Side-chain swaps in a minibinder for an arsenical resistance operon repressor

The surface covered by this binder is a helical patch on the arsenical resistance operon repressor from Bacillota, where leucines and aromatic rings lie alongside charged and polar side chains. The binder is a helical protein of 86 residues. Nothing here was measured at the bench: every structure and every effect on binding comes from computational prediction.

Target sequence: MCGKINFRRREMDNKYINISKKLKVLSDPKRLEIVDMLSCEELCACEILEKFDISQPTLSSDMKKLEDANIIKSRKEGKNVFYIVNKENLDELYNLLGKIFESSLDCICKK

Starting binder: SLNWQRENARRLRRDVDEARRELPDDPLAQRAERLMRRLERFLDAAEAAGAGDDDEDVNVIFAAFYVFLAMMLKKLKKAIKRKRAQ

In silico complex, binder last:
Amino acid sequence: MCGKINFRRREMDNKYINISKKLKVLSDPKRLEIVDMLSCEELCACEILEKFDISQPTLSSDMKKLEDANIIKSRKEGKNVFYIVNKENLDELYNLLGKIFESSLDCICKK
Amino acid sequence: SLNWQRENARRLRRDVDEARRELPDDPLAQRAERLMRRLERFLDAAEAAGAGDDDEDVNVIFAAFYVFLAMMLKKLKKAIKRKRAQ
């Protein structure tokens, strides 16, 4: 047996810190639903406001939190701001969560 | 009570059930079913412990389950769409 830990503890601790930061941002029902919608299509701020009964300052605060955590990206086109999920970072998050939720025998000492 | 967590969990459950009906032998659909059951058990335990909608620890754990299941379901929905187009 590889002792009391089955994973590379130092590397896994850093990845868990990064996961925790993203999950804390996502642990809000509005932000979680916004990200779920953006996973299907690019949306502008006006489209998000139409679907949620929230003020524009509230939306701006939520989108800033999501963007600062690298969960979404924004771009300006004229007067409009458009949002899309950060696919690369969400795919990375998915892979790391897979290691947490699925059985792993990768640290079995081959005995 | 865990109102918004349960509402979102019911949505996930419906999608997992559909994937299981459409792709009964698909290993990802079987994994999604197992993870969905773990989420449901987690919510049962958290409610039994008196957790409410604003419990930060419960909400972070729920978000982890939700993200992972939602992305598994996104892949399964693509597979269902390809199956139906054939």

The binder's third helix lies against target residues including L23, L26, L32, Y94, L97 and F101, while its first and second helices form salt bridges with the target's D36 and E102. Each design is made from, and compared with, the best sequence so far, called the baseline. Swapped residues always belong to the binder, and the partners they contact belong to the target.

The first design combines E56D with F68L. In the third helix, E56 grazes the target's K24, while F68 rests against Y94, L97, G98, F101 and E102. Predicted affinity is lower, and the binder cannot be placed reliably. The smaller leucine may cover less surface, but its effect cannot be separated from that of the shortened acid.

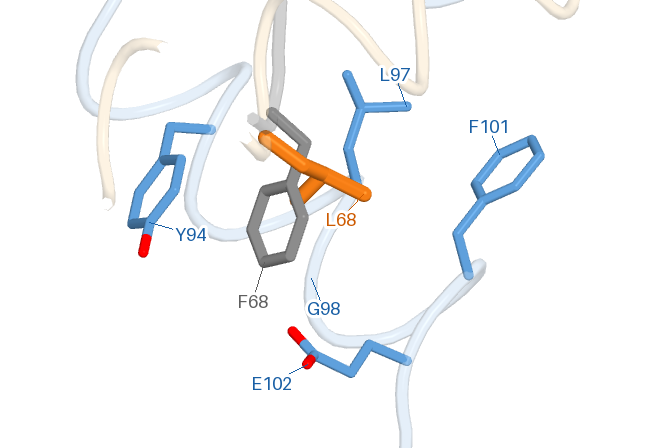
F68L, with the old side chain in gray, the new one in orange, and target residues Y94, L97, G98, F101 and E102 in blue. Dashes in these pictures mark polar contacts in a single prediction; the text goes by what most predictions agree on, which may be fewer bonds.

A63M and K75Y alter an alanine lying against the target's L26 and S27 and a lysine resting on Y94. Computed binding goes down sharply, leaving no dependable arrangement of the two chains. One plausible cause is that methionine needs more room than position 63 offers.

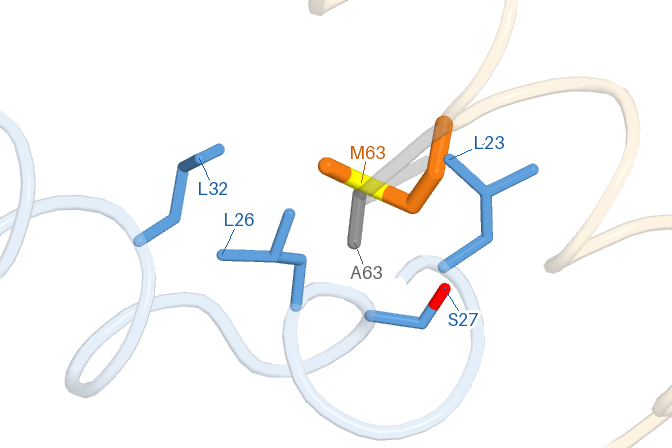
A63M beside target residues L23, L26, S27 and L32.

The next design carries L28V, N59T, A63N and V67Y. The binder's L28 and N59 only brush Y94 and S27, respectively, whereas A63 sits against L26 and S27, and V67 against L93 and L97. Predicted binding is greatly reduced and the binding geometry is uncertain. Larger, more polar groups at 63 and 67 may fit poorly among the target's leucines.

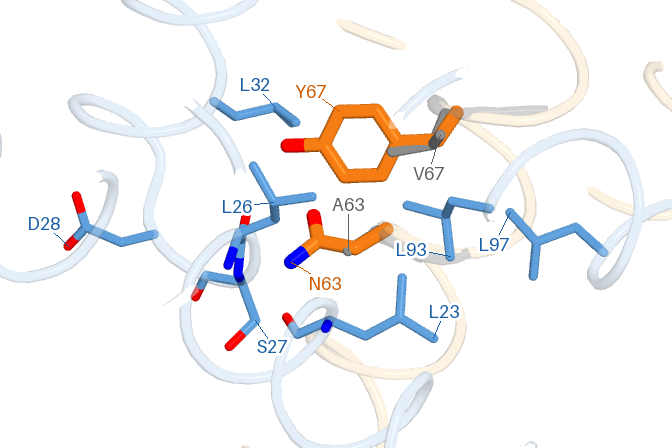
V67Y and A63N, overlaid on the baseline's pose, near target residues L26, S27, L93 and L97.

R11H, N59L, F65M and M72V change an arginine paired with the target's D36, an asparagine skimming S27, and the residues leaning on F101 and Y94. The result is a far lower predicted affinity, with no trustworthy pose. Losing a charge pair while reshaping hydrophobic contacts could be responsible, though no swap is isolated.

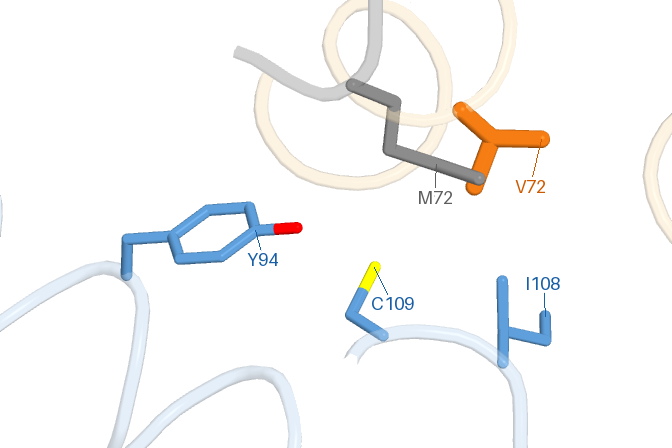
M72V with target residues Y94, I108 and C109.

E56D appears again, now with Y66K. While E56 lightly contacts K24, Y66 lies on the target's L32 and hydrogen-bonds to D36. Computed binding goes down steeply, and no credible complex emerges. Lysine could in principle pair with the aspartate, but it probably cannot replace a ring laid against leucine. E56D may contribute as well.

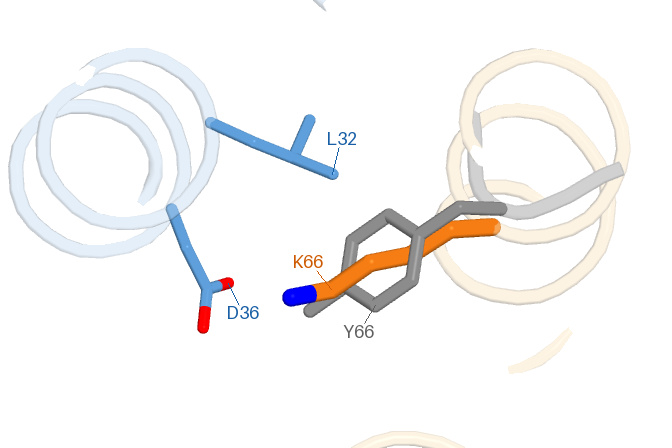
Y66K next to target residues L32 and D36.

F65H and F68Y exchange two phenylalanines, the first touching the target's F101 and the second spanning the patch from Y94 to E102. Predicted binding is essentially unchanged, so the starting sequence remains the baseline. H65 still meets F101, and Y68 keeps the hydrophobic contacts while hydrogen-bonding to E102. Polar rings seem tolerated here, although the new bond may do little more than replace one to water.

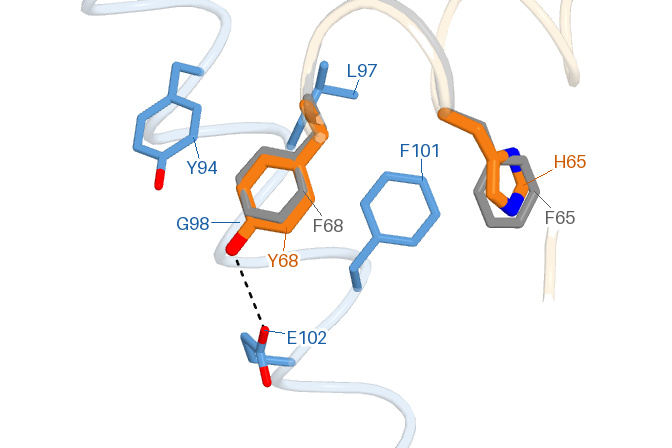
F68Y and F65H with target residues Y94, L97, F101 and E102.

Another design brings together N8R, D55N, I61L and F68L. Of the original residues, only F68 has steady contacts, on the patch around the target's L97. Predicted affinity is higher, and all four swaps enter the baseline. From the first helix, R8 forms a salt bridge with E33 and a hydrogen bond to the backbone of P29. L68 retains Y94, L97 and F101, L61 just reaches F101, and N55, in a loop, has no lasting partner. Elsewhere, A64 gains packing against L97 and Y66 against D36, while R11 parts from D36, M71 from L90 and K75 from Y94. The new arginine is an attractive explanation, but it is not tested alone. Since F68L also occurs in the first design, its companions evidently matter.

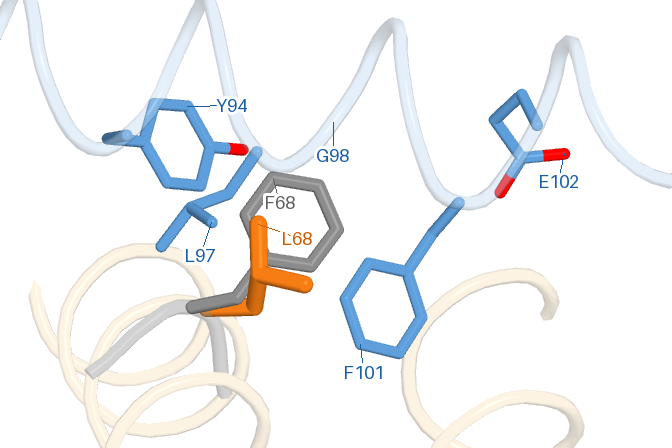
F68L among target residues Y94, L97, G98, F101 and E102.

R8Y and L68Q replace the arginine that engages P29 and E33 and the leucine that meets Y94, L97 and F101. Predicted binding is reduced. Y8 nevertheless lies against P29, L32 and E33, with hydrogen bonds to E33 and the P29 backbone. Q68 keeps the leucine's neighbors and bonds to the Y94 backbone, and the binder's F62 settles on L32. These additions probably fail to repay the lost salt bridge or the cost of putting an amide in hydrophobic surroundings.

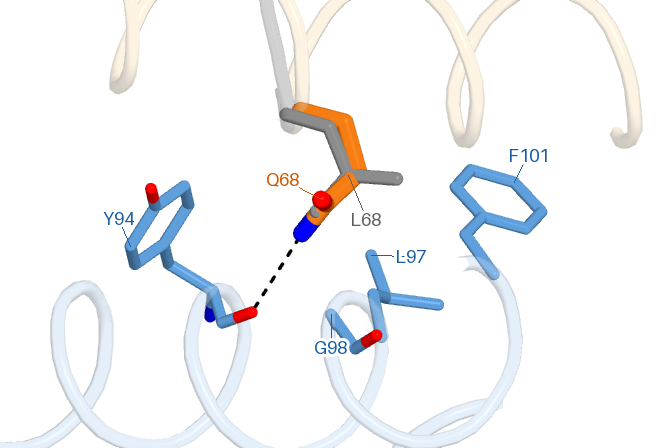
L68Q against target residues Y94, L97, G98 and F101.

In the design with F62W and M71Q, the outgoing phenylalanine has a glancing contact with the target's L32, and the methionine rests on D91 and Y94. Predicted affinity is much lower, and the binder's position is unresolved. The bulk of tryptophan, the polarity of glutamine, or both may be at fault.

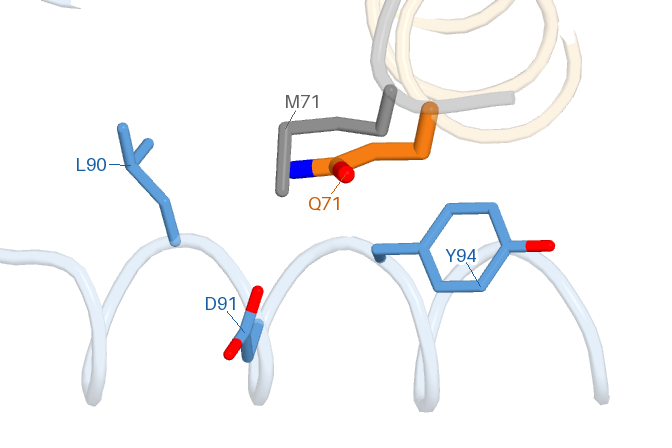
M71Q near target residues L90, D91 and Y94.

R8D, V60H, A64L and L68I come next. In the baseline, R8 pairs with E33, V60 covers L23 and K24, A64 nestles among L23, L97 and F101, and L68 meets Y94, L97 and F101. Computed binding goes far down, without a reliable structure to inspect. Aspartate could repel the target's E33, and leucine could overfill the space at 64.

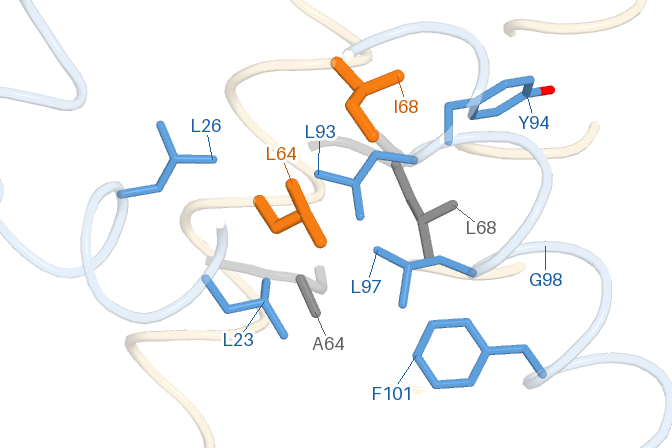
A64L and L68I with target residues including L23, Y94, L97 and F101.

L61K, V67A, L68V and K74G all fall in the third helix. L61 grazes the target's F101, V67 contacts L93 and L97, L68 occupies the adjoining aromatic patch, and K74 hydrogen-bonds to the backbone of S39. Predicted binding is strongly reduced, and the docking is uncertain. Smaller side chains at 67 and 68 may leave gaps, while glycine lacks the lysine's bonding group and tends to loosen helices.

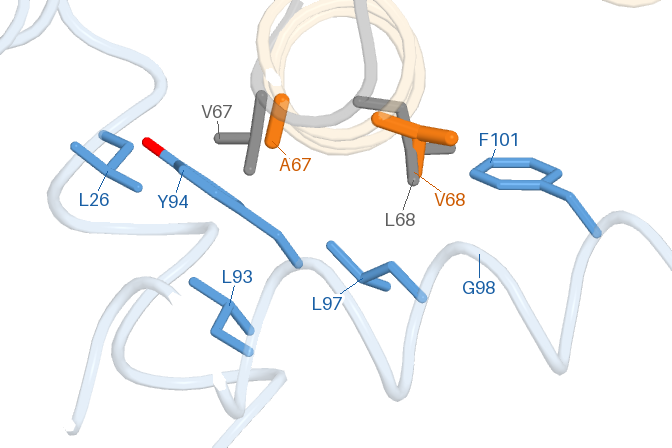
L68V and V67A beside target residues L93, Y94, L97 and F101.

Y66R and L68K put positive charges in place of the tyrosine on the target's L32 and D36 and the leucine on Y94, L97 and F101. A much lower predicted affinity follows, with no well-defined complex. Although target acids lie nearby, they likely cannot compensate for bringing charge onto hydrophobic surface.

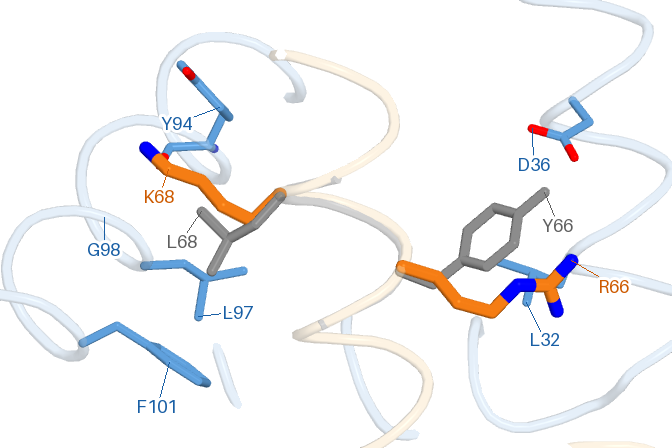
L68K and Y66R, superimposed on the baseline's pose, with target residues L32, D36, Y94, L97 and F101.

Q30R changes a second-helix residue with no steady partner, and V60I enlarges the valine on L23 and K24. Computed binding stays about level, and neither swap is kept. R30 also finds no partner, and I60 rests on K24 but no longer on L23. The binder's M71 regains L90 while its R31 loses the salt bridge to E102, so small gains and losses may cancel.

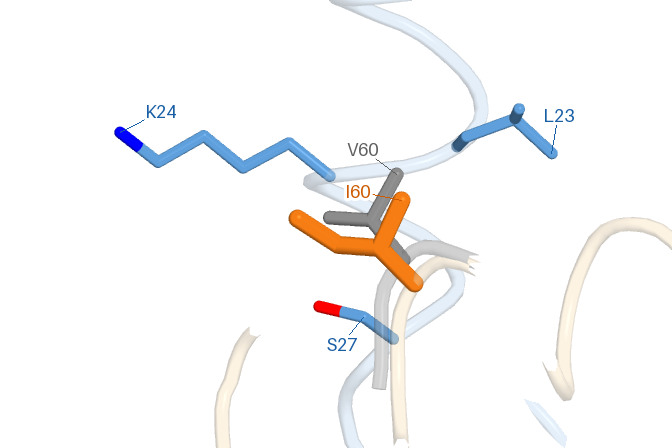
V60I with target residues L23, K24 and S27.

A70M and R82K alter two third-helix residues, neither in regular contact with the target. Predicted binding is greatly improved, and this design becomes the baseline. M70 now lies against D36 and S39, whereas K82 remains unengaged. The binder's F62 also gains packing against L32, and M71 against L90. Methionine is the likelier contributor, since its long, flexible chain reaches surface that alanine cannot, but the two swaps are only seen together.

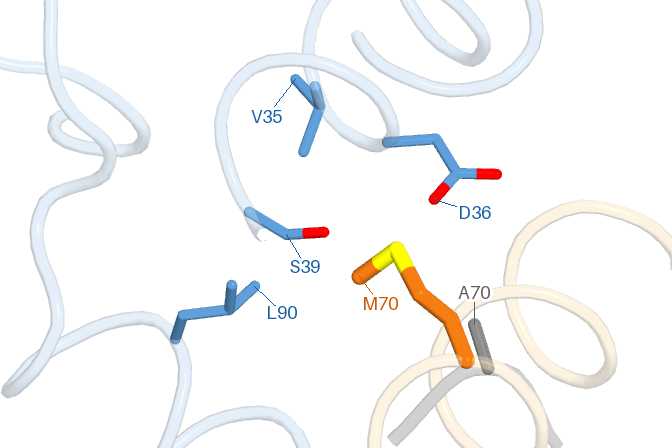
A70M alongside target residues V35, D36, S39 and L90.

R8G, R11E, A63I and L68P replace two arginines that both now pair with the target's E33, the alanine on L26, and the leucine on Y94, L97 and F101. Computed binding goes down heavily, and no pose can be trusted. Several causes are plausible: both positive charges facing E33 disappear, isoleucine may crowd position 63, and proline interrupts a helix's backbone hydrogen bonds.

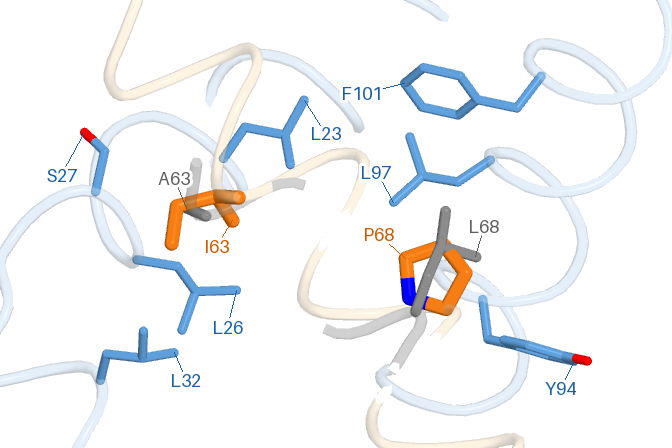
A63I and L68P with target residues including L26, S27, Y94, L97 and F101.

R8M, D25G, L35I and L61I affect the arginine on P29 and E33, a loop residue without a steady partner, and two leucines, of which L35 leans on F101 and L61 only brushes it. Predicted affinity is about the same, and the baseline stands. M8 lies against P29 and L32, I35 scarcely reaches F101, and G25 and I61 make no lasting contact. The salt bridge from position 8 thus appears dispensable in this setting, perhaps because hydrophobic packing substitutes and the binder's R11 still pairs with E33.

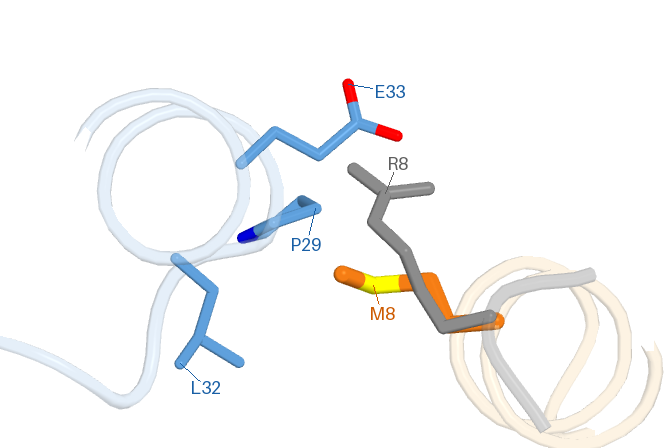
R8M near target residues P29, L32 and E33.

V60A, A64S, Y66F and K75R modify the valine on L23 and K24, the alanine among L23, L97 and F101, the tyrosine on L32 and D36, and the lysine that again rests on Y94 in this baseline. Predicted binding is severely reduced. A60 merely skims S27, S64 keeps only F101, and F66 preserves its packing but lacks the hydrogen bond to D36. R75 stays on Y94, hydrogen-bonds to it and forms a salt bridge with D91, and M70 reaches V35. The losses around the target's L23, L97 and D36 apparently outweigh these gains.

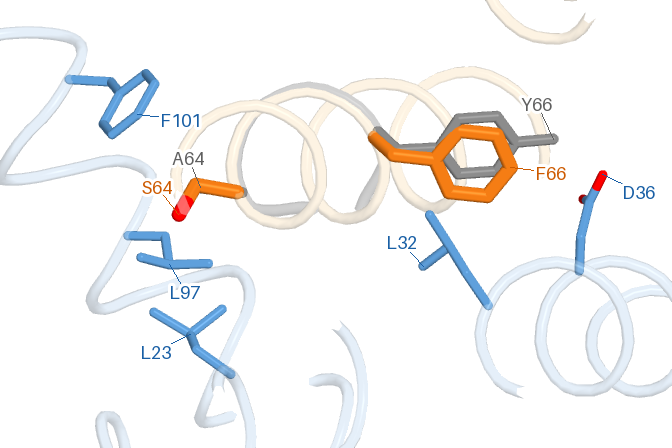
A64S and Y66F with target residues L23, L32, D36, L97 and F101.

The best design overall carries N8R, D55N, I61L, F68L, A70M and R82K. Its predicted affinity is far higher than that of the starting binder, and its interface is modelled with confidence.

Final binder: SLNWQRERARRLRRDVDEARRELPDDPLAQRAERLMRRLERFLDAAEAAGAGDDNEDVNVLFAAFYVLLMMMLKKLKKAIKKKRAQ

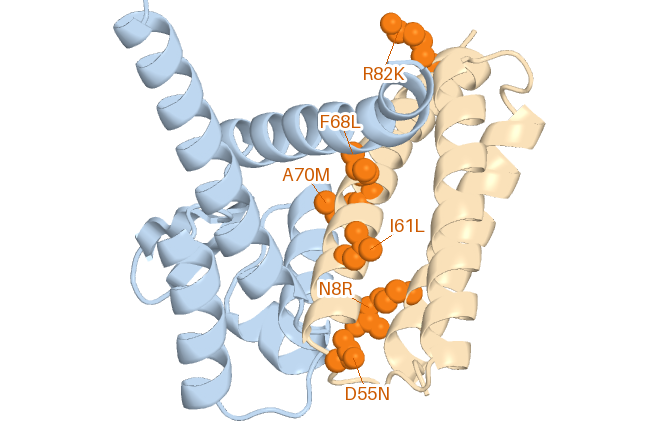
The final complex, with the target in pale blue, the binder in pale orange, and side chains that differ from the start as orange spheres.

For this target, the predictions favor a closely fitted, mostly hydrophobic face on the binder's third helix, although each positional preference is inferred from grouped swaps. That face has valine or isoleucine at 60, alanines at 63 and 64, and valine at 67 against the target's leucines. Position 68 suits leucine or an aromatic ring against Y94, L97 and F101, supported by a ring at 65 and methionines at 71 and 72. Tyrosine at 66 offers both packing on L32 and a hydrogen bond to D36, and methionine at 70 extends the interface over D36 and S39.

Around this face, the favored designs place arginines at 8 and 11 toward the target's E33, with methionine tolerated at 8, and keep lysine at 74 bonded to the S39 backbone. The predictions disfavor designs that enlarge 63 or 64, shrink 60 or 67, put charge at 66 or 68, put glutamine at 68 or 71, or introduce proline or glycine into the third helix. They favor added polar contacts only where the hydrophobic fit is preserved.